# Mutating a nanobody against a thioredoxin domain-containing protein

The target was a thioredoxin domain-containing protein from *Polypedilum vanderplanki*.

Target sequence: MSDEVFQIHNETEFNDQVLSTKDSVVIGFFAPNCDSCATVNSRTQQVIEDMNGKIHMVKVNIAELSDLSKKYGVTSTPLLAVARNGEVKKKKLSGMTEMDEIQKFIEDSIGKEDE

Starting nanobody, numbered sequentially along the chain: QVQLQESGGGLVQPGGSLTLSCAASGYTSGIISAGWFRQAPGKENEGVAAINWDTGRATYADSVKGRFTISRDNAKDTVYLRMNSLKPEDTAIYYCASVAYNEERDVWRFYWGQGTQVTVSS

Predicted structure:
């Protein structure tokens, strides 16, 4: 479960891993040499482990994938986004956040999809 | 809101070439990306290629690099996949896909077509 964090290397992989699945995916947009990114990455992995594994995480190095990041509205790091059922949500969680904030963000983002 | 229609599939011998086309219609002004996926018998969907709608920058799966080329006709909302040096392993249903922003739902949404069959005889 925690060993399944996939690093996205290009847009083809992003589309394959994030958009072509019906599963919920948490997307971490991180910069290299960013201590707060490392902290948020670790906290997010722990939250996902606690959520029984039907939600998985991918990560994007924004320095390597700046065009992709800009297209999805990424303006700062660390930044978390959620995709579900072929849709990437506009609402993001930015900055140095705690595990309970991350969990609430994920739950709110994947919550009631019908209505 | 975005409709996609693939064409150009067929039967080809190993080493042969095909070009797939995908016509986009509907809300095409919101498209930010397009690409191709494939599903081989008994396998999961595999991303093949993607193209950035604004810059034209293309990326590919490792399995097709150097053999496949994705492109876009800016005057038409049409995406192409030129496939050279085809192998039996390339046999699959090929789906055109696009990503477009949906303002009503505040999401980037993935769209795909019905697919076109490519068969490389073994």
């Amino acid at each position: 479960m925690s060993d399944e964090v996939f690093q996205i290397h290009n847009e083809t992989e992003f589309n394959d891993q994030v958009l072509s699945t019906k599963d919920s995916v948490v997307i971490g947009f991180f910069a290299p040499n960013c201590d707060s990114c490392a902290t948020v990455n670790s906290r997010t992995q722990q939250v996902i482990e606690d959520m029984n594994g039907k939600i998985h995480m991918v990560k994007v190095n924004i320095a390597e994938l700046s065009d992709l990041s800009k297209k999805y509205g990424v303006t700062s790091t660390p930044l978390l986004a959620v995709a579900r059922n072929g849709e990437v949500k506009k609402k993001k969680l930015s900055g140095m956040t705690e595990m309970d904030e991350i969990q609430k963000f994920i739950e709110d983002s994947i919550g009631k999809e019908d209505e | 809101q975005v409709q996609l229609q693939e064409s150009g599939g067929g039967l080809v011998q190993p080493g042969g070439s095909l070009t797939l086309s995908c016509a986009a219609s509907g809300y095409t002004s919101g498209i930010i990306s397009a690409g191709w996926f494939r599903q081989a018998p008994g396998k999961e969907n595999e991303g093949v290629a993607a193209i950035n709608w604004d810059t034209g920058r293309a990326t590919y799966a490792d399995s097709v690099k150097g053999r496949f080329t994705i492109s876009r006709d800016n005057a038409k909302d049409t995406v192409y996949l030129r496939m050279n040096s085809l192998k039996p392993e390339d046999t699959a249903i090929y789906y055109c896909a696009s990503v477009a922003y949906n303002e009503e739902r505040d999401v980037w949404r993935f769209y795909w077509g019905q697919g076109t069959q490519v068969t490389v005889s073994s």

Every structure and every effect described here comes from computation, and none was measured.

## V107I

The nanobody's V107, in CDR3, lay against the target's strand residues E87, V88 and K89. The isoleucine mutant scored far below the starting design, which stayed the reference. It had no reliable pose to inspect, but isoleucine adds just one methylene, so the fit against this strand may be tight.

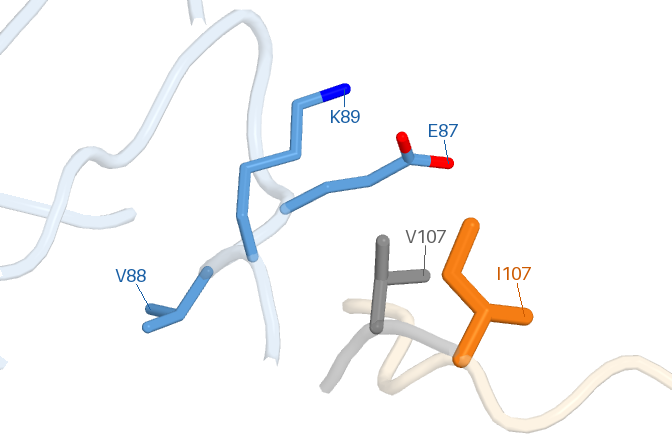
V107I overlaid on the earlier pose near E87, V88 and K89, with the old side chain gray, the new one orange and target residues blue. Dashes in these pictures mark polar contacts in a single prediction; a bond that most other predictions lack is treated as absent in the text.

## F110L

Farther along CDR3, F110 touched the target's L19, S20 and G86, with a backbone hydrogen bond to G86. Leucine improved predicted binding, and this mutant became the reference.

L110 kept L19 and S20 but lost G86. Nanobody V99 shifted from the target's Y72 to L19, N52 replaced S33 as the hydrogen-bond partner of target E11, and R57 lost its salt bridge to target D67. A smaller aliphatic side chain may settle better around L19, although so many shifts obscure the cause.

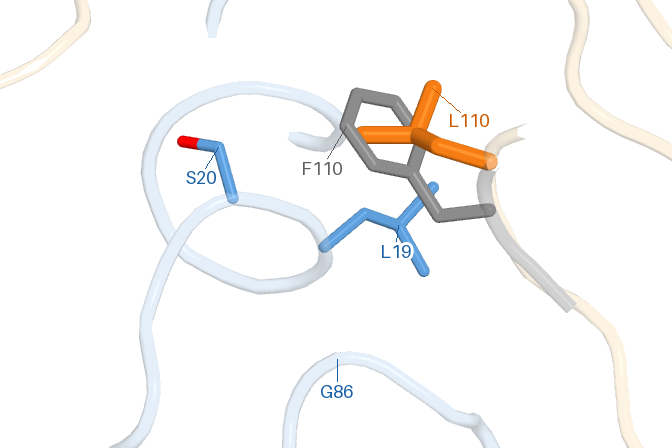
F110L beside the target's L19, S20 and G86.

## W108M

W108, also in CDR3, packed against the target's Y72, V88, K89 and K90, and formed a backbone hydrogen bond with V88. Methionine was computed to be highly unfavorable, and the mutation was dropped. The model could not place the mutant with confidence. A thin, flexible side chain probably cannot cover the surface that the broad indole ring spanned between helix and strand.

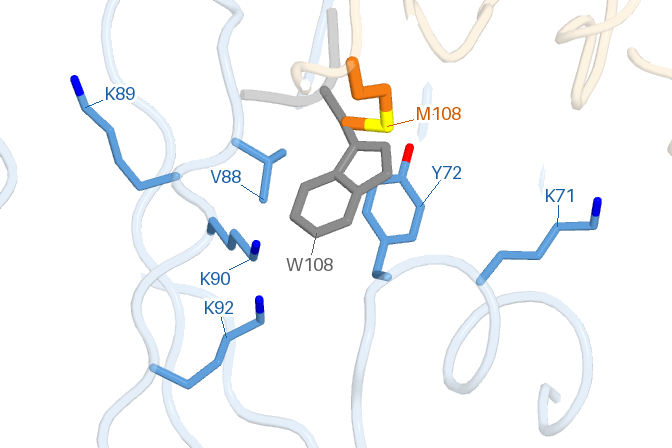
W108M overlaid on the earlier pose, with the target's K71, Y72, V88, K89, K90 and K92.

## T59K

In CDR2, T59 rested on the target's N10 and made hydrogen bonds to T12 involving both side chains and backbones. The lysine mutant ranked far worse than the reference and was discarded. No dependable pose emerged. Threonine holds a hydroxyl close to the main chain, and a long lysine is unlikely to reproduce such short-range bonding.

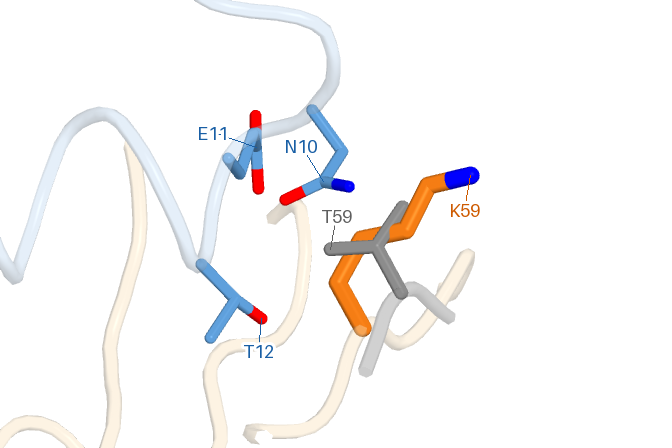
T59K with the target's N10, E11 and T12.

## S33L

The nanobody's S33, in CDR1, only grazed the target's E11 and N15 in the reference. With leucine there, predicted binding was sharply reduced, so serine stayed. The mutant's placement was uncertain, but a bulky hydrophobic group may have been a poor match for a small space lined by polar residues.

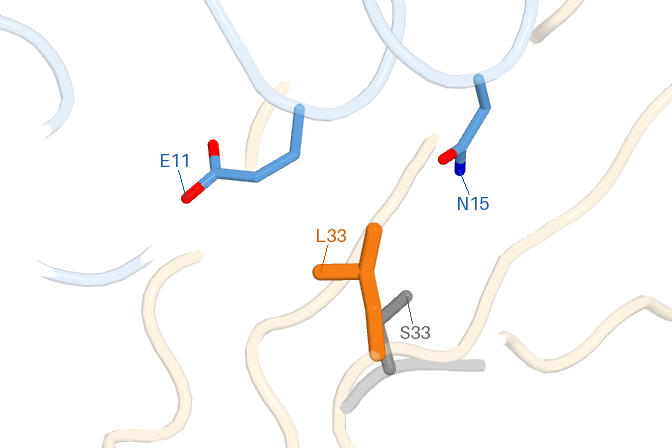
S33L next to the target's E11 and N15.

## R105F

R105 in CDR3 formed a salt bridge with the target's E87. Swapping it for phenylalanine gave a mutant that ranked worse and was set aside.

F105 found no lasting contact. Nanobody R109 picked up a salt bridge to E87, L110 regained the backbone bond to target G86, and S33 took over from N52 at target E11. These shifts apparently did not make up for replacing a well-placed positive charge with an unpartnered ring.

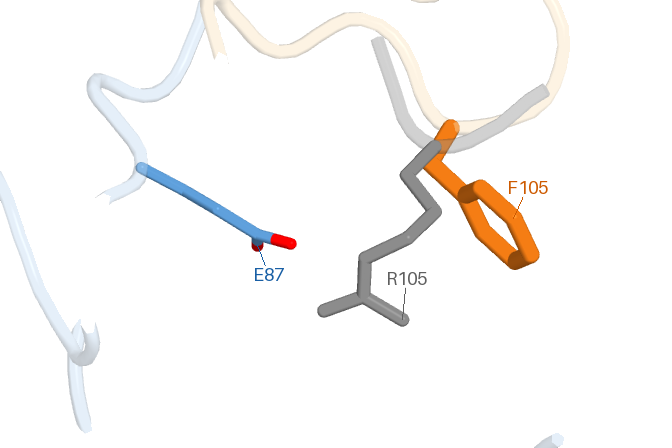
R105F and the target's E87.

## Y101H

Y101, another CDR3 residue, made only glancing contact with the target's K90. Histidine scored far below the reference and was not kept. There was no trustworthy pose, and the faint original contact does not explain such a large loss. Tyrosine may help support the loop's shape.

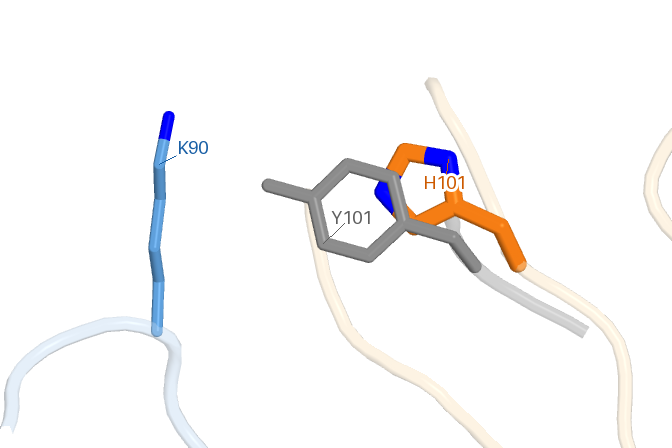
Y101H near the target's K90.

## N52D

N52 in CDR2 touched the target's E11 and hydrogen-bonded to it. Aspartate, similar in shape but negatively charged, was computed to be favorable. The reference now carried F110L + N52D.

D52 formed a salt bridge with the target's K71, while sitting close to the like charge of E11. Nanobody I32 gained a backbone hydrogen bond to K71 and S33 bonded to E11 again, though W108 lost contact with target K89. Attraction to K71 plausibly outweighed repulsion from E11, with serine taking over as the glutamate's partner.

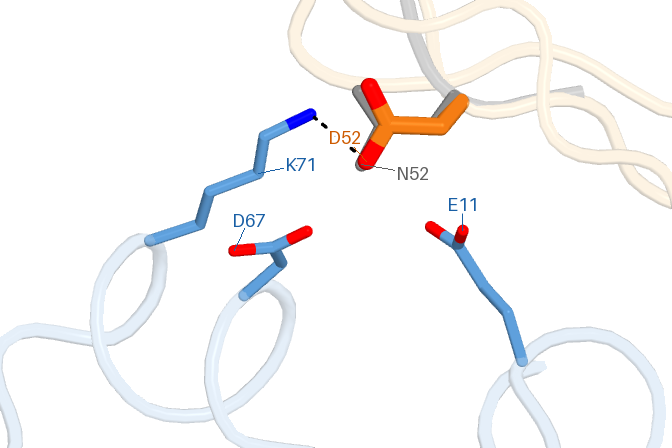
N52D among the target's E11, D67 and K71.

## I32V

I32 in CDR1 leaned on the target's K71 and Y72, with its backbone hydrogen-bonded to K71. Valine left predicted binding essentially unchanged, and the reference kept isoleucine.

V32 held both interactions with K71 but no longer reached Y72. Nanobody D54 gained contact with K71, while R109 stopped packing on target E87. The backbone bond, which either residue can make, may matter more here than one extra carbon.

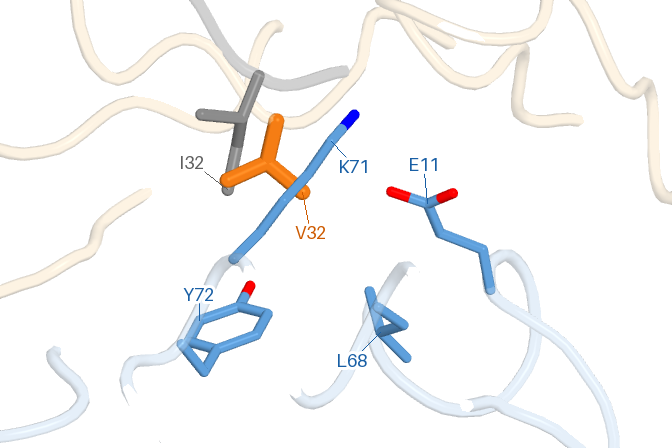
I32V with the target's E11, L68, K71 and Y72.

## S33A

In the current reference, the nanobody's S33 hydrogen-bonded to the target's E11. The alanine mutant scored below it and went no further.

A33 merely brushed the target's E11 and K71. Since alanine is serine without the hydroxyl, the missing hydrogen bond is the likely cause. Leucine also lacked that group, and its added bulk could explain its steeper drop.

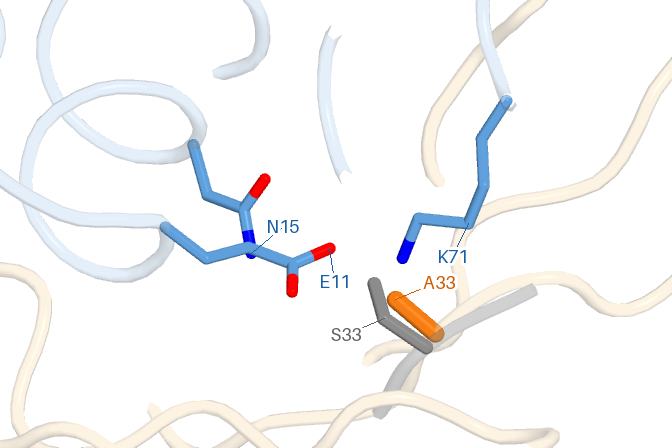
S33A beside the target's E11, N15 and K71.

## W53S

W53 in CDR2 had only marginal contact with the target's K71. Serine ranked about level with the reference and was not adopted.

S53 hydrogen-bonded to K71, nanobody D54 packed against that same lysine, and W108 recovered its contact with target K89. The large ring at 53 seems to have contributed little, or else the new contacts offset its removal.

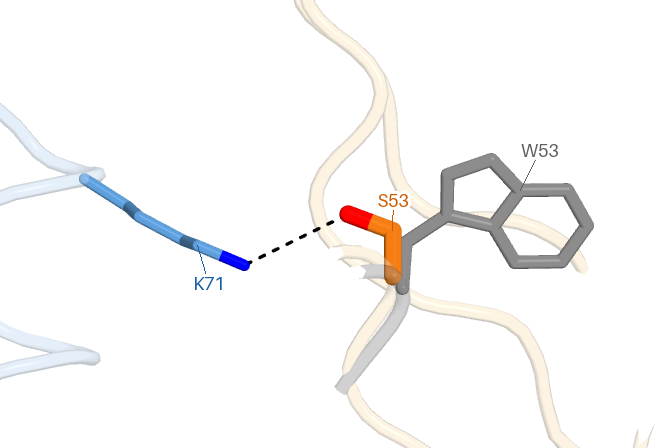
W53S next to the target's K71.

## W108M on F110L + N52D

In this background, the nanobody's W108 packed against the target's Y72, V88 and K90 and hydrogen-bonded to the backbones of K71 and V88. Methionine reduced predicted binding severely, and tryptophan was retained.

As before, the mutant lacked a convincing pose. Besides offering less surface, methionine has no ring NH to donate to the K71 backbone. The same result in two backgrounds suggests that this tryptophan is an anchor.

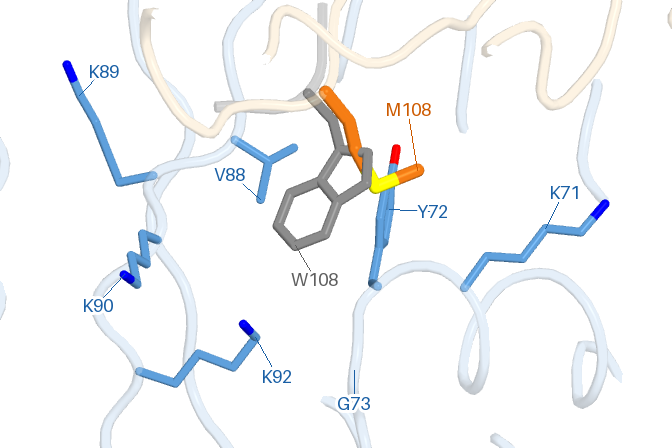
W108M with the target's K71, Y72, G73, V88, K89, K90 and K92.

## D52K

The nanobody's D52 paired with the target's K71 and lay near E11, so lysine reversed the charge facing both. This was computed to be strongly unfavorable, and D52 stayed.

The model settled on no reliable arrangement. Lysine could in principle pair with E11, but it would also lose the salt bridge and bring a long, positive side chain toward K71. The ranking of aspartate over asparagine over lysine suggests that K71 sets the charge preference here.

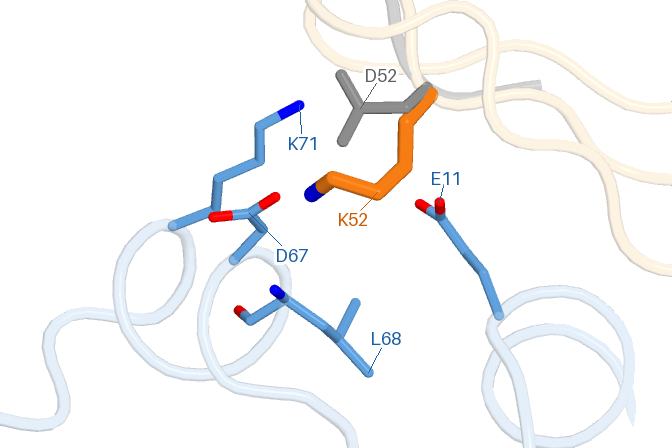
D52K overlaid on the earlier pose, with the target's E11, D67, L68 and K71.

## V107K

V107 in CDR3 still sat against the target's E87, V88 and K89. The lysine mutant ranked far worse, leaving the reference as it was. Its pose was too uncertain to show whether it could reach E87. Like isoleucine, lysine may simply be too large, and its charge could also be repelled by K89.

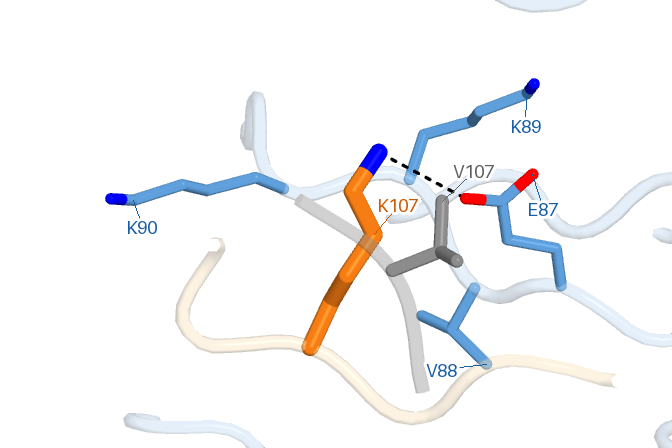
V107K beside the target's E87, V88, K89 and K90.

## T59R

The nanobody's T59 retained its contact with the target's N10 and its set of hydrogen bonds to T12. Arginine scored below the reference and was rejected.

R59 made a salt bridge with target E11 and kept one hydrogen bond to T12. Nanobody Y101 gained contact with target K90, but I32 lost its backbone bond to K71, and framework residue F37 came away from the target's N15 and S20. As with lysine, a long side chain probably disrupted the close fit that threonine allowed, at a cost the salt bridge did not repay.

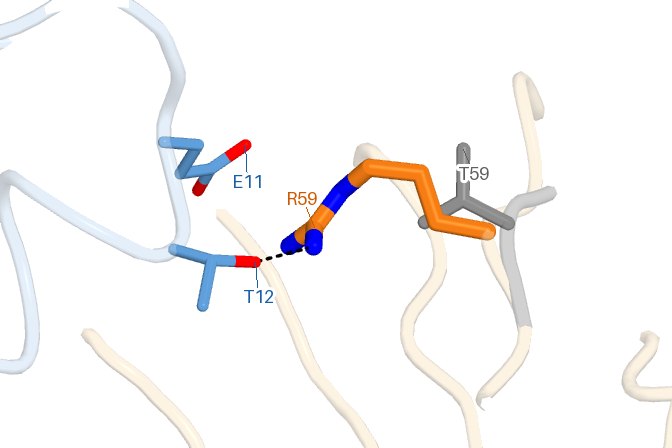
T59R near the target's E11 and T12, with the old nanobody overlaid on the new pose.

## V107G

Glycine removed the CDR3 side chain that V107 had placed against the target's E87, V88 and K89. Predicted binding was reduced, and valine remained.

G107 only skimmed those residues and K90, although nanobody Y101 gained packing on target K90, and R105 on E87. Glycine probably left a gap and loosened the loop. Still, it preserved a pose where isoleucine and lysine had not, suggesting that too little bulk is tolerated better here than too much.

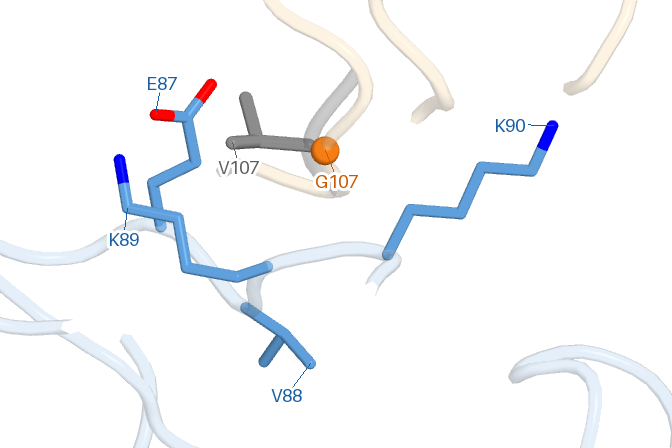
G30S is not shown here; this is V107G with the target's E87, V88, K89 and K90.

## G30S

G30 in CDR1 had no persistent contact with the target. The serine mutant ranked better and became the reference.

S30 made no steady contact either. Elsewhere, nanobody V99 gained packing on target Y72 and Y101 on K90, while L110 lost S20. Serine might restrict CDR1 to a useful shape, but the contacts offer no direct explanation.

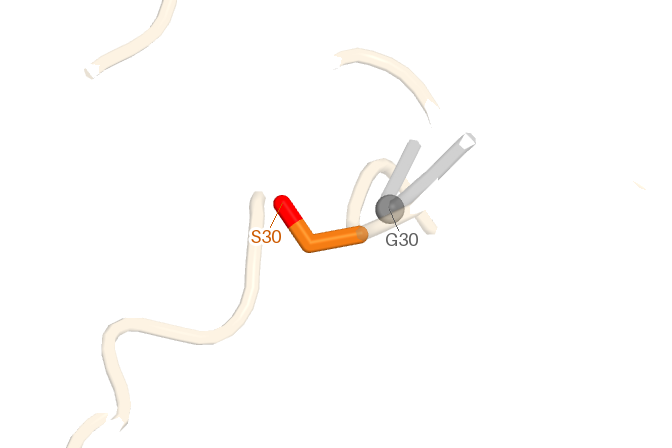
G30S, with no target residue close enough to be drawn.

## G30S + N52D + F110L

The best design overall combined these three mutations. It ranked far better than the starting nanobody and had a confidently predicted interface.

Final sequence: QVQLQESGGGLVQPGGSLTLSCAASGYTSSIISAGWFRQAPGKENEGVAAIDWDTGRATYADSVKGRFTISRDNAKDTVYLRMNSLKPEDTAIYYCASVAYNEERDVWRLYWGQGTQVTVSS

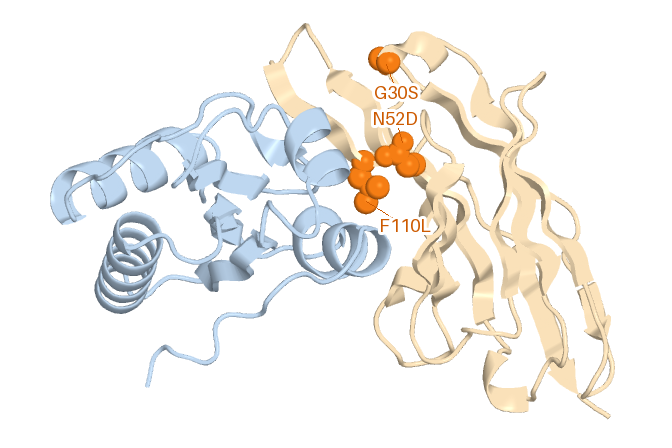
The whole final complex, with the target pale blue, the nanobody pale orange and the side chains that differ from the start as orange spheres.

## What this target wants from a binder

The predictions favor a CDR3 fitted closely to the target's E87 to K90 stretch, with backbone hydrogen bonds from nanobody positions 106, 108 and 110 to target K90, V88 and G86. They favor tryptophan at 108, spanning that strand and the helix residue Y72, and valine at 107 over both larger and smaller residues. Arginine at 105 suits the target's E87, and leucine at 110 suits L19 better than phenylalanine. Tyrosine at 101 and serine at 30 are also preferred, for less evident reasons.

Along the target's helices, the predictions favor short polar side chains on the nanobody: threonine at 59 for T12, serine at 33 for E11 and aspartate at 52 for K71. Positions 32 and 53 each tolerated a smaller residue. Framework residues F37 and G47 also met the target around D16, but were never varied.

The changes to avoid, by these computations, are added bulk at 33 or 107, loss of the hydroxyl at 33, lysine at 52, long basic residues at 59 and loss of the indole at 108.